# Nanobody variants against a Bacillales cupin

The nanobody covered a surface of strands and adjoining loops, part charged and part hydrophobic, on a cupin type-2 domain-containing protein from Bacillales. All structures and binding effects described here were computed, not measured.

Target sequence: MALSNIQQIIEERVFEIDKIAKFDPNNPQKNYFYETDKTVGAVWCLEPGQEVYLHSHSNVDDIWVCIEGTGTYFPDMENEIQIGKGMVILAKPNQIHGMRNTGEERFLFVGFAAGSLPMDITRY

Starting nanobody: QLQLVESGGGLVQAGGSMRLSCAASGSGDIIFMGWHRQAPGKQRELVAATSRSSARYDDSVKGRFTISRDNTKNTVYLQMNSLKVEDTAVYYCARIGAFLDEVRYWGQGTQVTVSS

Here is the predicted structure of the unmutated complex.
Amino acid sequence: MALSNIQQIIEERVFEIDKIAKFDPNNPQKNYFYETDKTVGAVWCLEPGQEVYLHSHSNVDDIWVCIEGTGTYFPDMENEIQIGKGMVILAKPNQIHGMRNTGEERFLFVGFAAGSLPMDITRY
Amino acid sequence: QLQLVESGGGLVQAGGSMRLSCAASGSGDIIFMGWHRQAPGKQRELVAATSRSSARYDDSVKGRFTISRDNTKNTVYLQMNSLKVEDTAVYYCARIGAFLDEVRYWGQGTQVTVSS
Repeated sequence: MALSNIQQIIEERVFEIDKIAKFDPNNPQKNYFYETDKTVGAVWCLEPGQEVYLHSHSNVDDIWVCIEGTGTYFPDMENEIQIGKGMVILAKPNQIHGMRNTGEERFLFVGFAAGSLPMDITRY
Repeated sequence: QLQLVESGGGLVQAGGSMRLSCAASGSGDIIFMGWHRQAPGKQRELVAATSRSSARYDDSVKGRFTISRDNTKNTVYLQMNSLKVEDTAVYYCARIGAFLDEVRYWGQGTQVTVSS
């Protein structure tokens, strides 16, 4: 059935970030939109002041694609980099990374992880 | 909706072996499963985790424990060899996410007691 098959393909393979994104006033939100044996995708939604704490993974590449808004990227315990729409961050295995919405507007970025899943986490 | 049922626990002598099973029902395809344990007076800790094609182990069990799964039945196994008294714990099956520390559903647990 052609219409049924097309609708299933859309539901399984086409993801609209704006419809996946969900913000919460109390906590940063990570909204998964797919998981496979090899990769995972999630939308990170940060209200002003919310953050993703400093961490690393020993067994995956972690990739953040900034979609809307601006924030501060922390590549280690000492440095800060301003990040916004159209910028992409790569954290290789064991590379520290964190993010804070230091602006006054919502900050939205897409995270992908690829490698040996499930991934560990080391918090700093 | 999702139900995780562990079985296979019990009493075993140190140096012995035991196999735990966890059947998942009431949900679709589950990619990441794991085993955690909680010893008396301690926090629940990860023992092993698996995707459909790979496995990870806590350092304390590497070489002694093996996680495996039957993907056609969403059933996960934990083969425990060379058991030590310090392996005594309640063992929990878990559905986890792509992060090892993110548990989405817990089973009820099965007691494993290793006597000296």

Numbering is sequential along each chain and follows no antibody scheme. Initially, the binder's CDR1 and CDR2 loops met target E35–D37, L117, P118 and D120, while CDR3 ran along target P118–I121 and reached K30, Y32 and E35. Each variant was made from the running best, and all substitutions refer to the binder.

## 1. F32N and R56W

Binder F32 lay against target E35, L117 and P118, and binder R56 formed a salt bridge with target D120. In mutant F32N/R56W, predicted binding was greatly diminished. No reliable pose emerged. Losing the aromatic packing at position 32 was a plausible cause, although the substitutions were not separated.

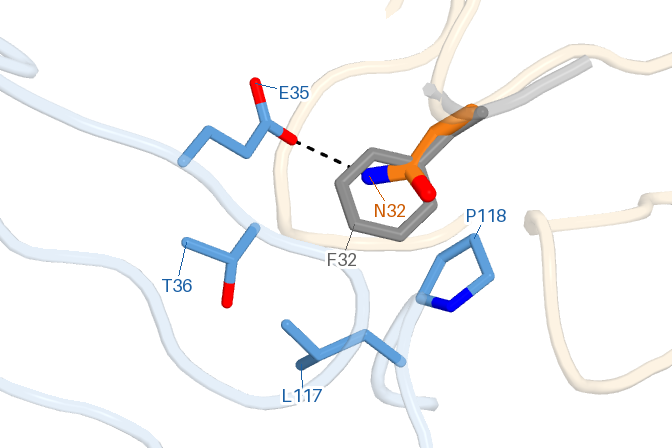
F32N near target E35, T36, L117 and P118, with the old side chain in gray, the new in orange and target residues in blue. Each close-up shows one of several predicted models, with close polar atoms joined by dashes; the text goes by what most predictions agree on, which may be fewer bonds.

## 2. R95H

Binder R95, in CDR3, had no persistent target contact. Scoring R95H suggested essentially unchanged predicted binding, and arginine was retained. Histidine also made no lasting contact, which probably explained the neutral result.

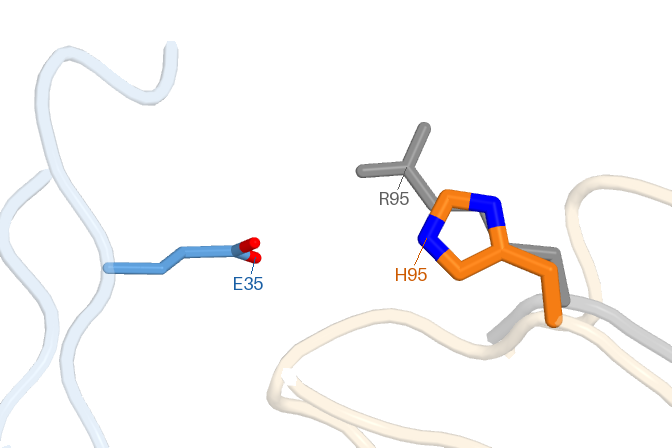
R95H, shown with target E35.

## 3. F32Y and R56H

These substitutions replaced the phenyl ring beside target E35, L117 and P118 and the arginine paired with target D120. The variant was a better predicted binder than the running best and was carried forward. Binder Y32 kept the packing and added a hydrogen bond to the target T36 backbone, whereas binder H56 made no stable contact. The new bond may have helped, but neither substitution was tested alone.

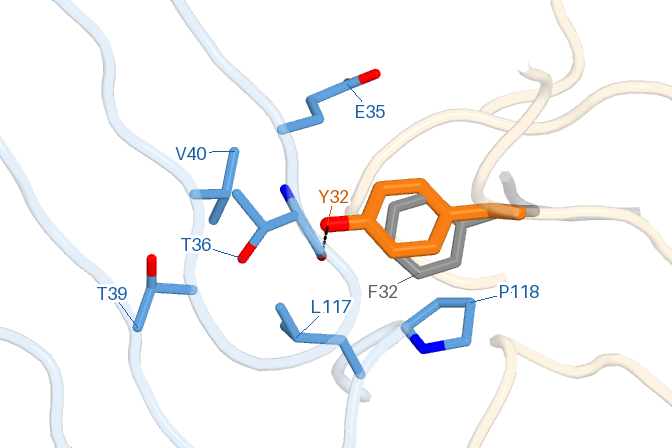
F32Y among target E35, T36, L117 and P118.

## 4. Y32R and R52Y

Binder Y32 held target E35, T36, L117 and P118, while binder R52 rested on target D37 and bonded to it through its backbone. Y32R/R52Y was predicted to render the binder far less potent. The complex could not be modelled confidently, perhaps because flexible arginine was a poor replacement for the ring at position 32.

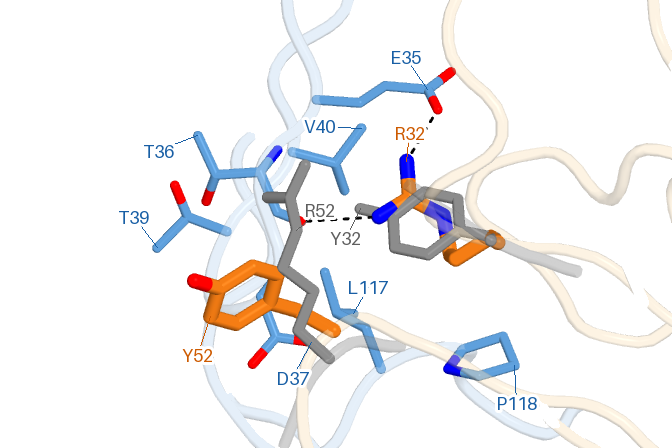
Y32R and R52Y with target E35, T36, D37, L117 and P118.

## 5. A49L

Binder A49, in CDR2, only grazed target P118. In mutant A49L, computed binding fell sharply. No dependable pose remained to explain the loss, though the larger leucine may have crowded the interface or distorted the loop.

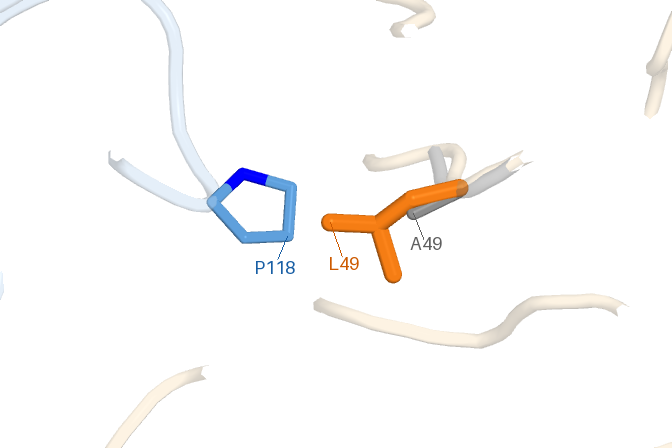
A49L laid onto the earlier design's pose, beside target P118.

## 6. A98F and F99H

Binder A98 touched target Y32 and V40 and shared a backbone hydrogen bond with target M119. Binder F99 contacted target K30, H57, M119 and I121. Modelling A98F/F99H suggested much poorer binding. The binder had no convincing placement, possibly reflecting excess bulk at position 98, added polarity at 99, or both.

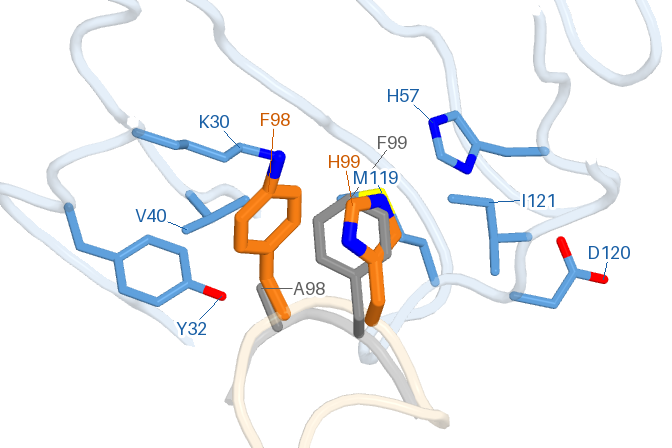
A98F and F99H with target K30, Y32, V40, H57, M119 and I121.

## 7. Y32L and S54Y

Binder Y32 bridged target E35–T36 and L117–P118, and binder S54 touched target S116 and bonded to the L117 backbone. The variant was a far worse predicted binder than the running best. Its pose was unresolved. Leucine lacked tyrosine's ring and hydroxyl, and position 54 may not have had room for a large residue.

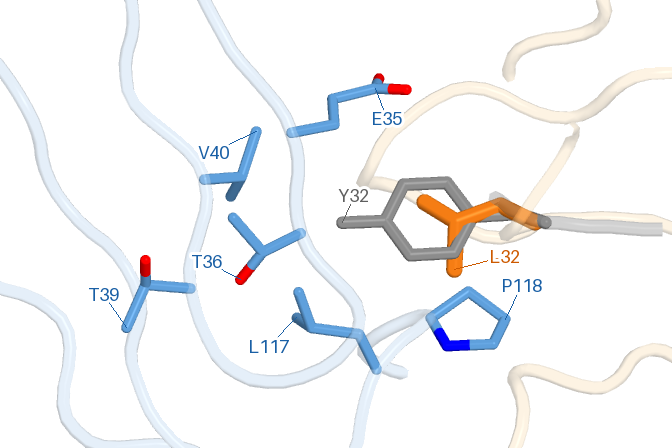
Y32L near target E35, T36, L117 and P118.

## 8. R52Y

Binder R52 engaged target D37 through packing and a backbone hydrogen bond. R52Y was predicted to make the binder more potent, and it joined the running best. Tyrosine preserved both interactions, while binder S54 lost its bond to target L117, so the contacts did not explain the gain. The result implicated Y32R, alone or in combination, in the outcome of variant 4.

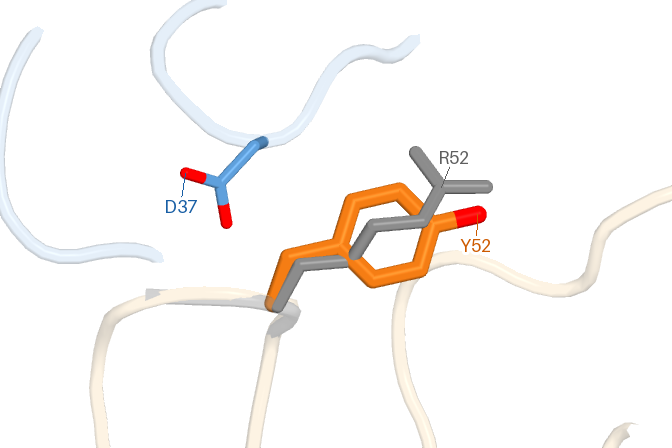
R52Y beside target D37.

## 9. Y32H and S53W

Binder Y32 contacted target E35, T36, L117 and P118, and binder S53 bonded to target D37 through both backbone and side chain. In mutant Y32H/S53W, predicted binding was severely diminished. No trustworthy pose was obtained. Either the smaller, more polar ring at 32 or the exchange of a hydroxyl for a bulky indole at 53 could have been responsible.

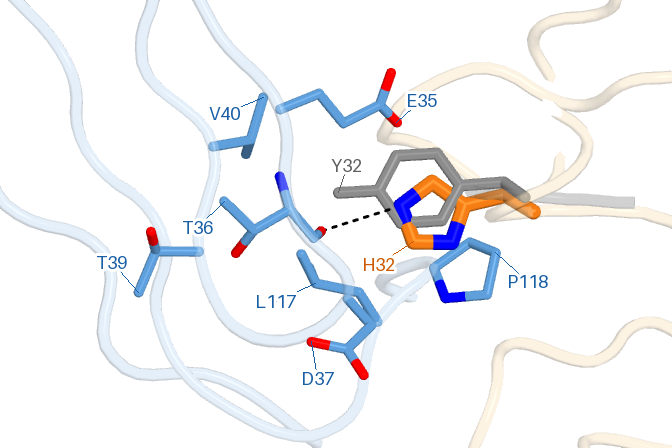
Y32H with target E35, T36, D37, L117 and P118.

## 10. G97Q

Binder G97 made only marginal contact with target E35 and P118. Calculations on G97Q suggested about the same binding, and glycine stayed. Glutamine reached target Y32. Target E35 gained a salt bridge with binder R95 but also a nearby like charge, binder D29, and these effects may have offset one another.

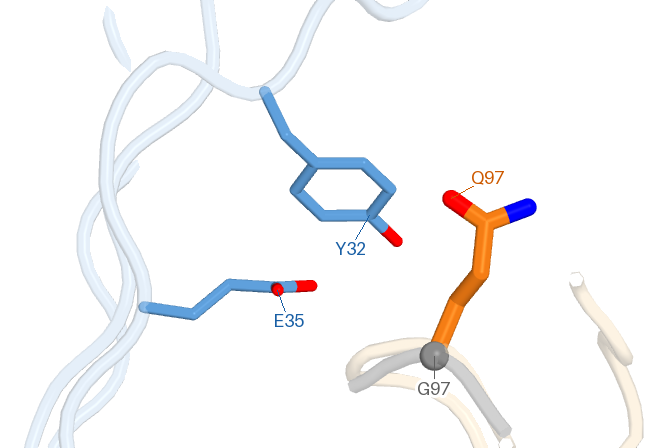
G97Q near target Y32 and E35.

## 11. L100I

Binder L100 lay along target P118, M119 and D120, with a backbone hydrogen bond to M119. The L100I variant was a better predicted binder than the running best and replaced it. Isoleucine kept the same contacts, and its β-branching may have favored the extended backbone pairing. Binder R95 and D29 again approached target E35, as they had without benefit in variant 10.

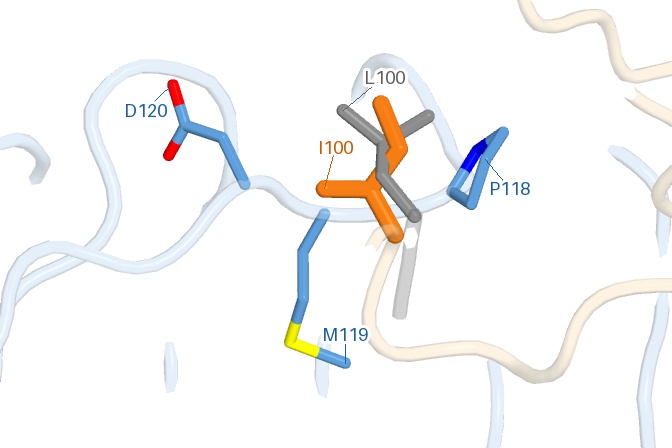
L100I alongside target P118, M119 and D120.

## 12. Y32F and R104E

Besides its ring packing, binder Y32 bonded to the target T36 backbone, and binder R104 formed a salt bridge with target E35. Y32F/R104E was expected to leave the binder much less potent. Phenylalanine kept the packing and reached target V40 but lost the hydrogen bond, while binder E104 placed a negative charge near target E35. Repulsion probably contributed, although it was not isolated.

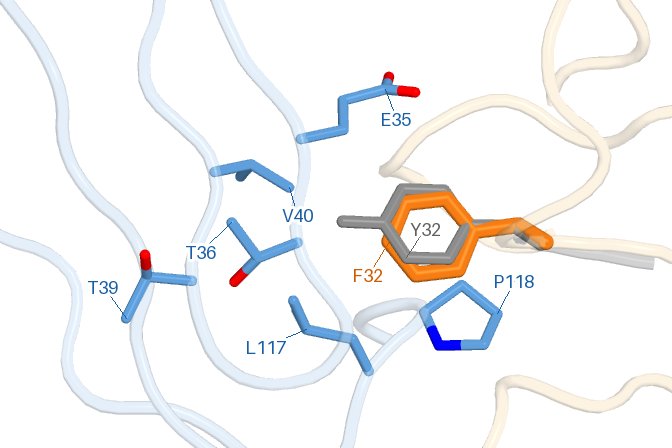
Y32F among target E35, T36, V40, L117 and P118.

## 13. I31S and Y32H

Binder I31 covered target E35–D37, next to the contacts of binder Y32 with target E35, T36, L117 and P118. In mutant I31S/Y32H, modelled binding dropped steeply. No pose was well supported. Two smaller, more polar side chains may have removed too much CDR1 packing.

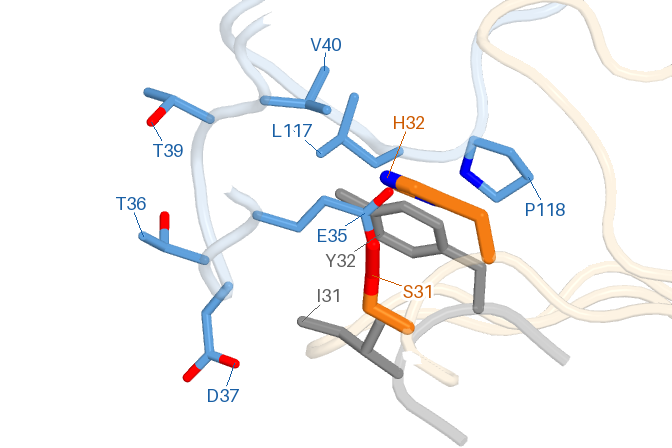
I31S and Y32H with target E35, T36, D37, L117 and P118.

## 14. Y32F and F99L

Binder Y32 supplied the hydrogen bond to target T36, and binder F99 rested against target H57, M119 and I121. Scoring Y32F/F99L suggested little change in predicted binding, and neither was kept. Binder F32 packed without the bond, and binder L99 retained target M119 and I121 but not H57. The tolerance of Y32F here pointed to R104E as the main liability in variant 12.

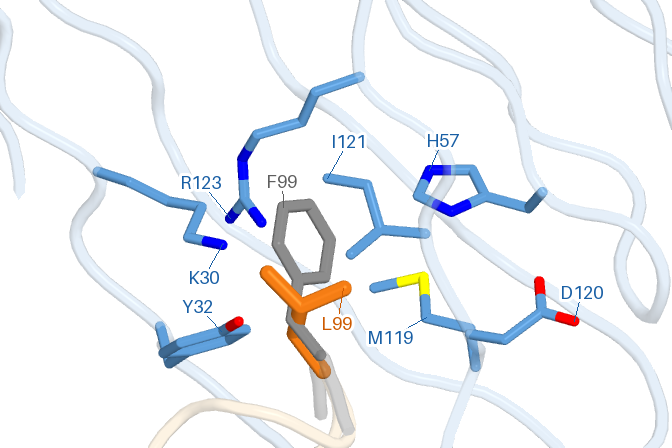
F99L near target H57, M119 and I121.

## 15. G97A and F99L

Binder G97 brushed target P118, while binder F99 contacted target H57, M119 and I121. The variant was computed to bind better than the running best, and both substitutions were carried forward. Alanine met target Y32, and leucine again lay on target M119 and I121. Alanine may have stiffened CDR3, but glutamine had reached the same tyrosine without benefit, and neither substitution was examined alone.

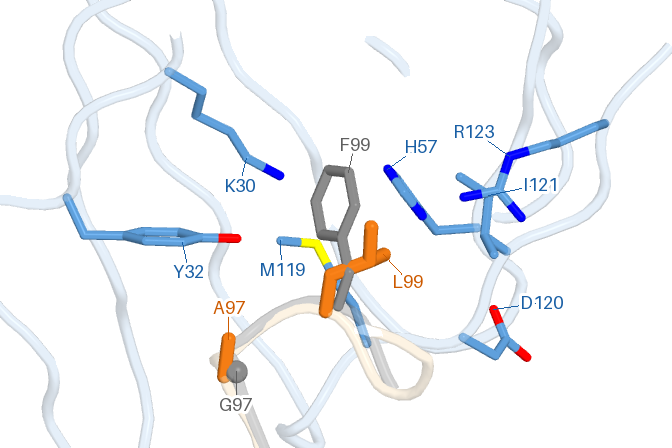
G97A and F99L with target Y32, H57, M119 and I121.

## 16. I100S

Binder I100 covered target P118–D120 and paired with the M119 backbone. I100S was predicted to render the binder far less potent. No reliable complex resulted. Since both leucine and isoleucine had supported this interface, serine probably offered too little hydrophobic surface.

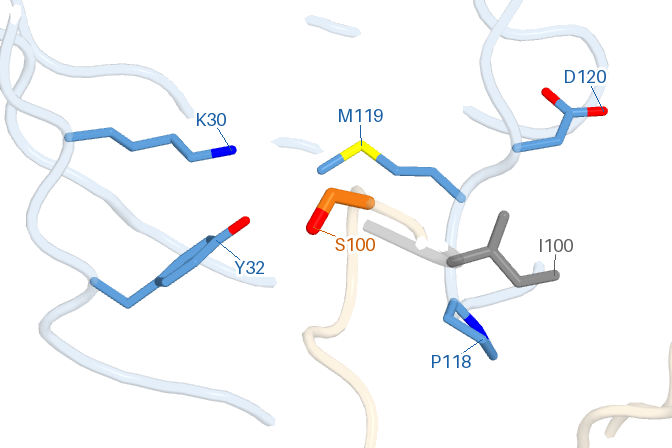
I100S laid onto the earlier design's pose, near target P118, M119 and D120.

## 17. I96V

Binder I96 leaned on target P118. In mutant I96V, predicted binding was roughly preserved, and isoleucine was retained. Valine still reached the proline, suggesting that the extra carbon contributed little.

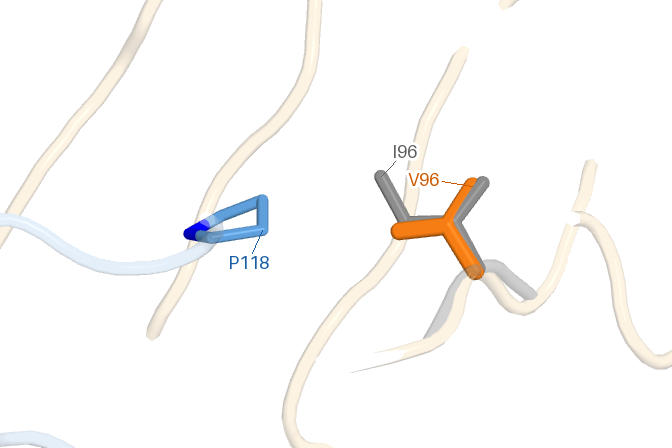
I96V beside target P118.

## 18. A98H and L99Y

Binder A98 touched target Y32 and V40 and paired with the M119 backbone, while binder L99 contacted target M119 and I121. Modelling A98H/L99Y suggested poorer binding. Histidine hydrogen-bonded to target Y32 but left V40, and tyrosine bonded to target K30. Binder E102 lost its links to target K30 and Y32 and paired with target R123 instead. The larger side chains may thus have displaced better interactions than they added.

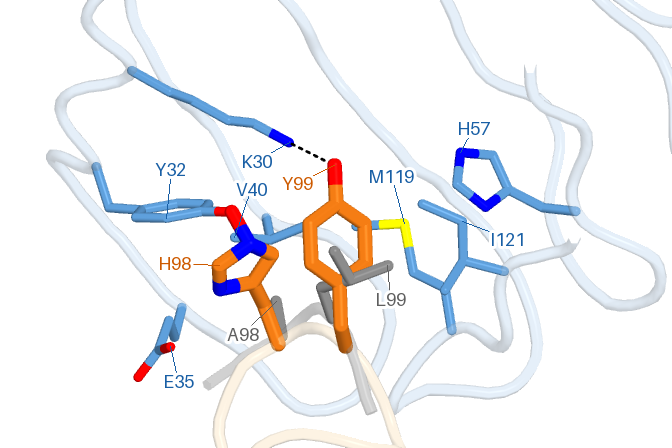
A98H and L99Y with target K30, Y32, V40, H57, M119 and I121.

## 19. D101V

Binder D101 formed a salt bridge with target R123. The D101V variant was a worse predicted binder than the running best. Valine settled against target I121, and binder A97 lost contact with target Y32. The hydrophobic contact apparently did not make up for the lost charge pair.

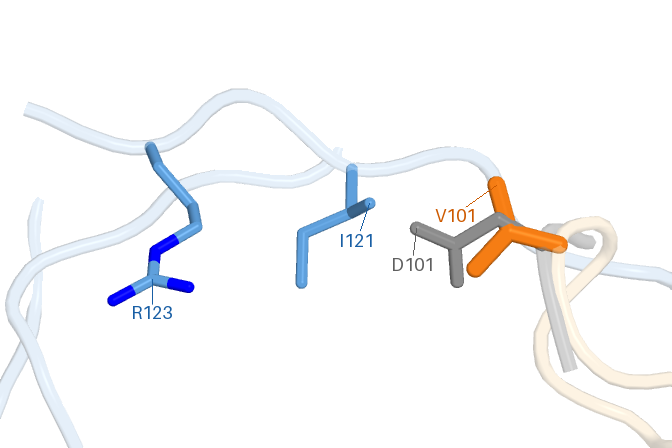
D101V near target I121 and R123.

## Final design and target preferences

Variant 15 was the best overall. It carried F32Y, R52Y, R56H, G97A, F99L and L100I, had a confidently modelled interface, and was predicted to bind far better than the start.

Final sequence: QLQLVESGGGLVQAGGSMRLSCAASGSGDIIYMGWHRQAPGKQRELVAATSYSSAHYDDSVKGRFTISRDNTKNTVYLQMNSLKVEDTAVYYCARIAALIDEVRYWGQGTQVTVSS

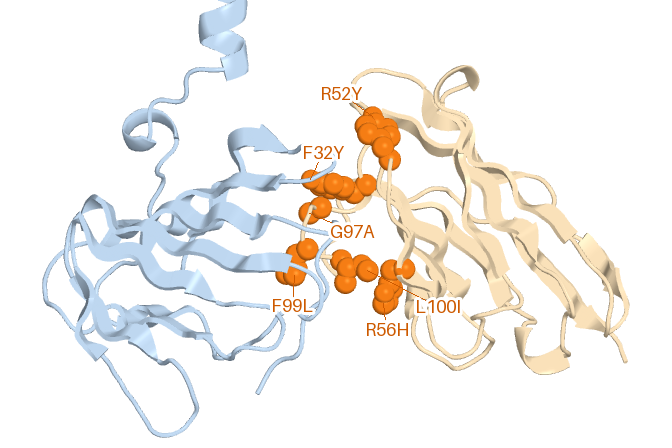
The final complex, with the target in pale blue, the binder in pale orange and side chains that differ from the start as orange spheres.

In CDR1, the predictions favored tyrosine at binder position 32, packed between target E35 and L117 and bonded to the T36 backbone, with phenylalanine apparently tolerated. Around target D37, they favored tyrosine at binder position 52, flanked by hydrogen-bonding serines.

In CDR3, the preferred design had alanines at 97 and 98 against target Y32, and aliphatic residues at 96, 99 and 100 along target P118–I121, with backbone pairing to M119. Complementary charges completed the interface: binder R95 and R104 with target E35, binder D101 with target R123, and binder E102 with target K30.

The predictions argued directly against leucine at binder position 49, serine at 100 and valine at 101. Less certainly, because the evidence came from paired substitutions, they disfavored an acid at 104, serine at 31, bulky rings at 53, 54 or 98, and loss of the six-membered aromatic ring at 32.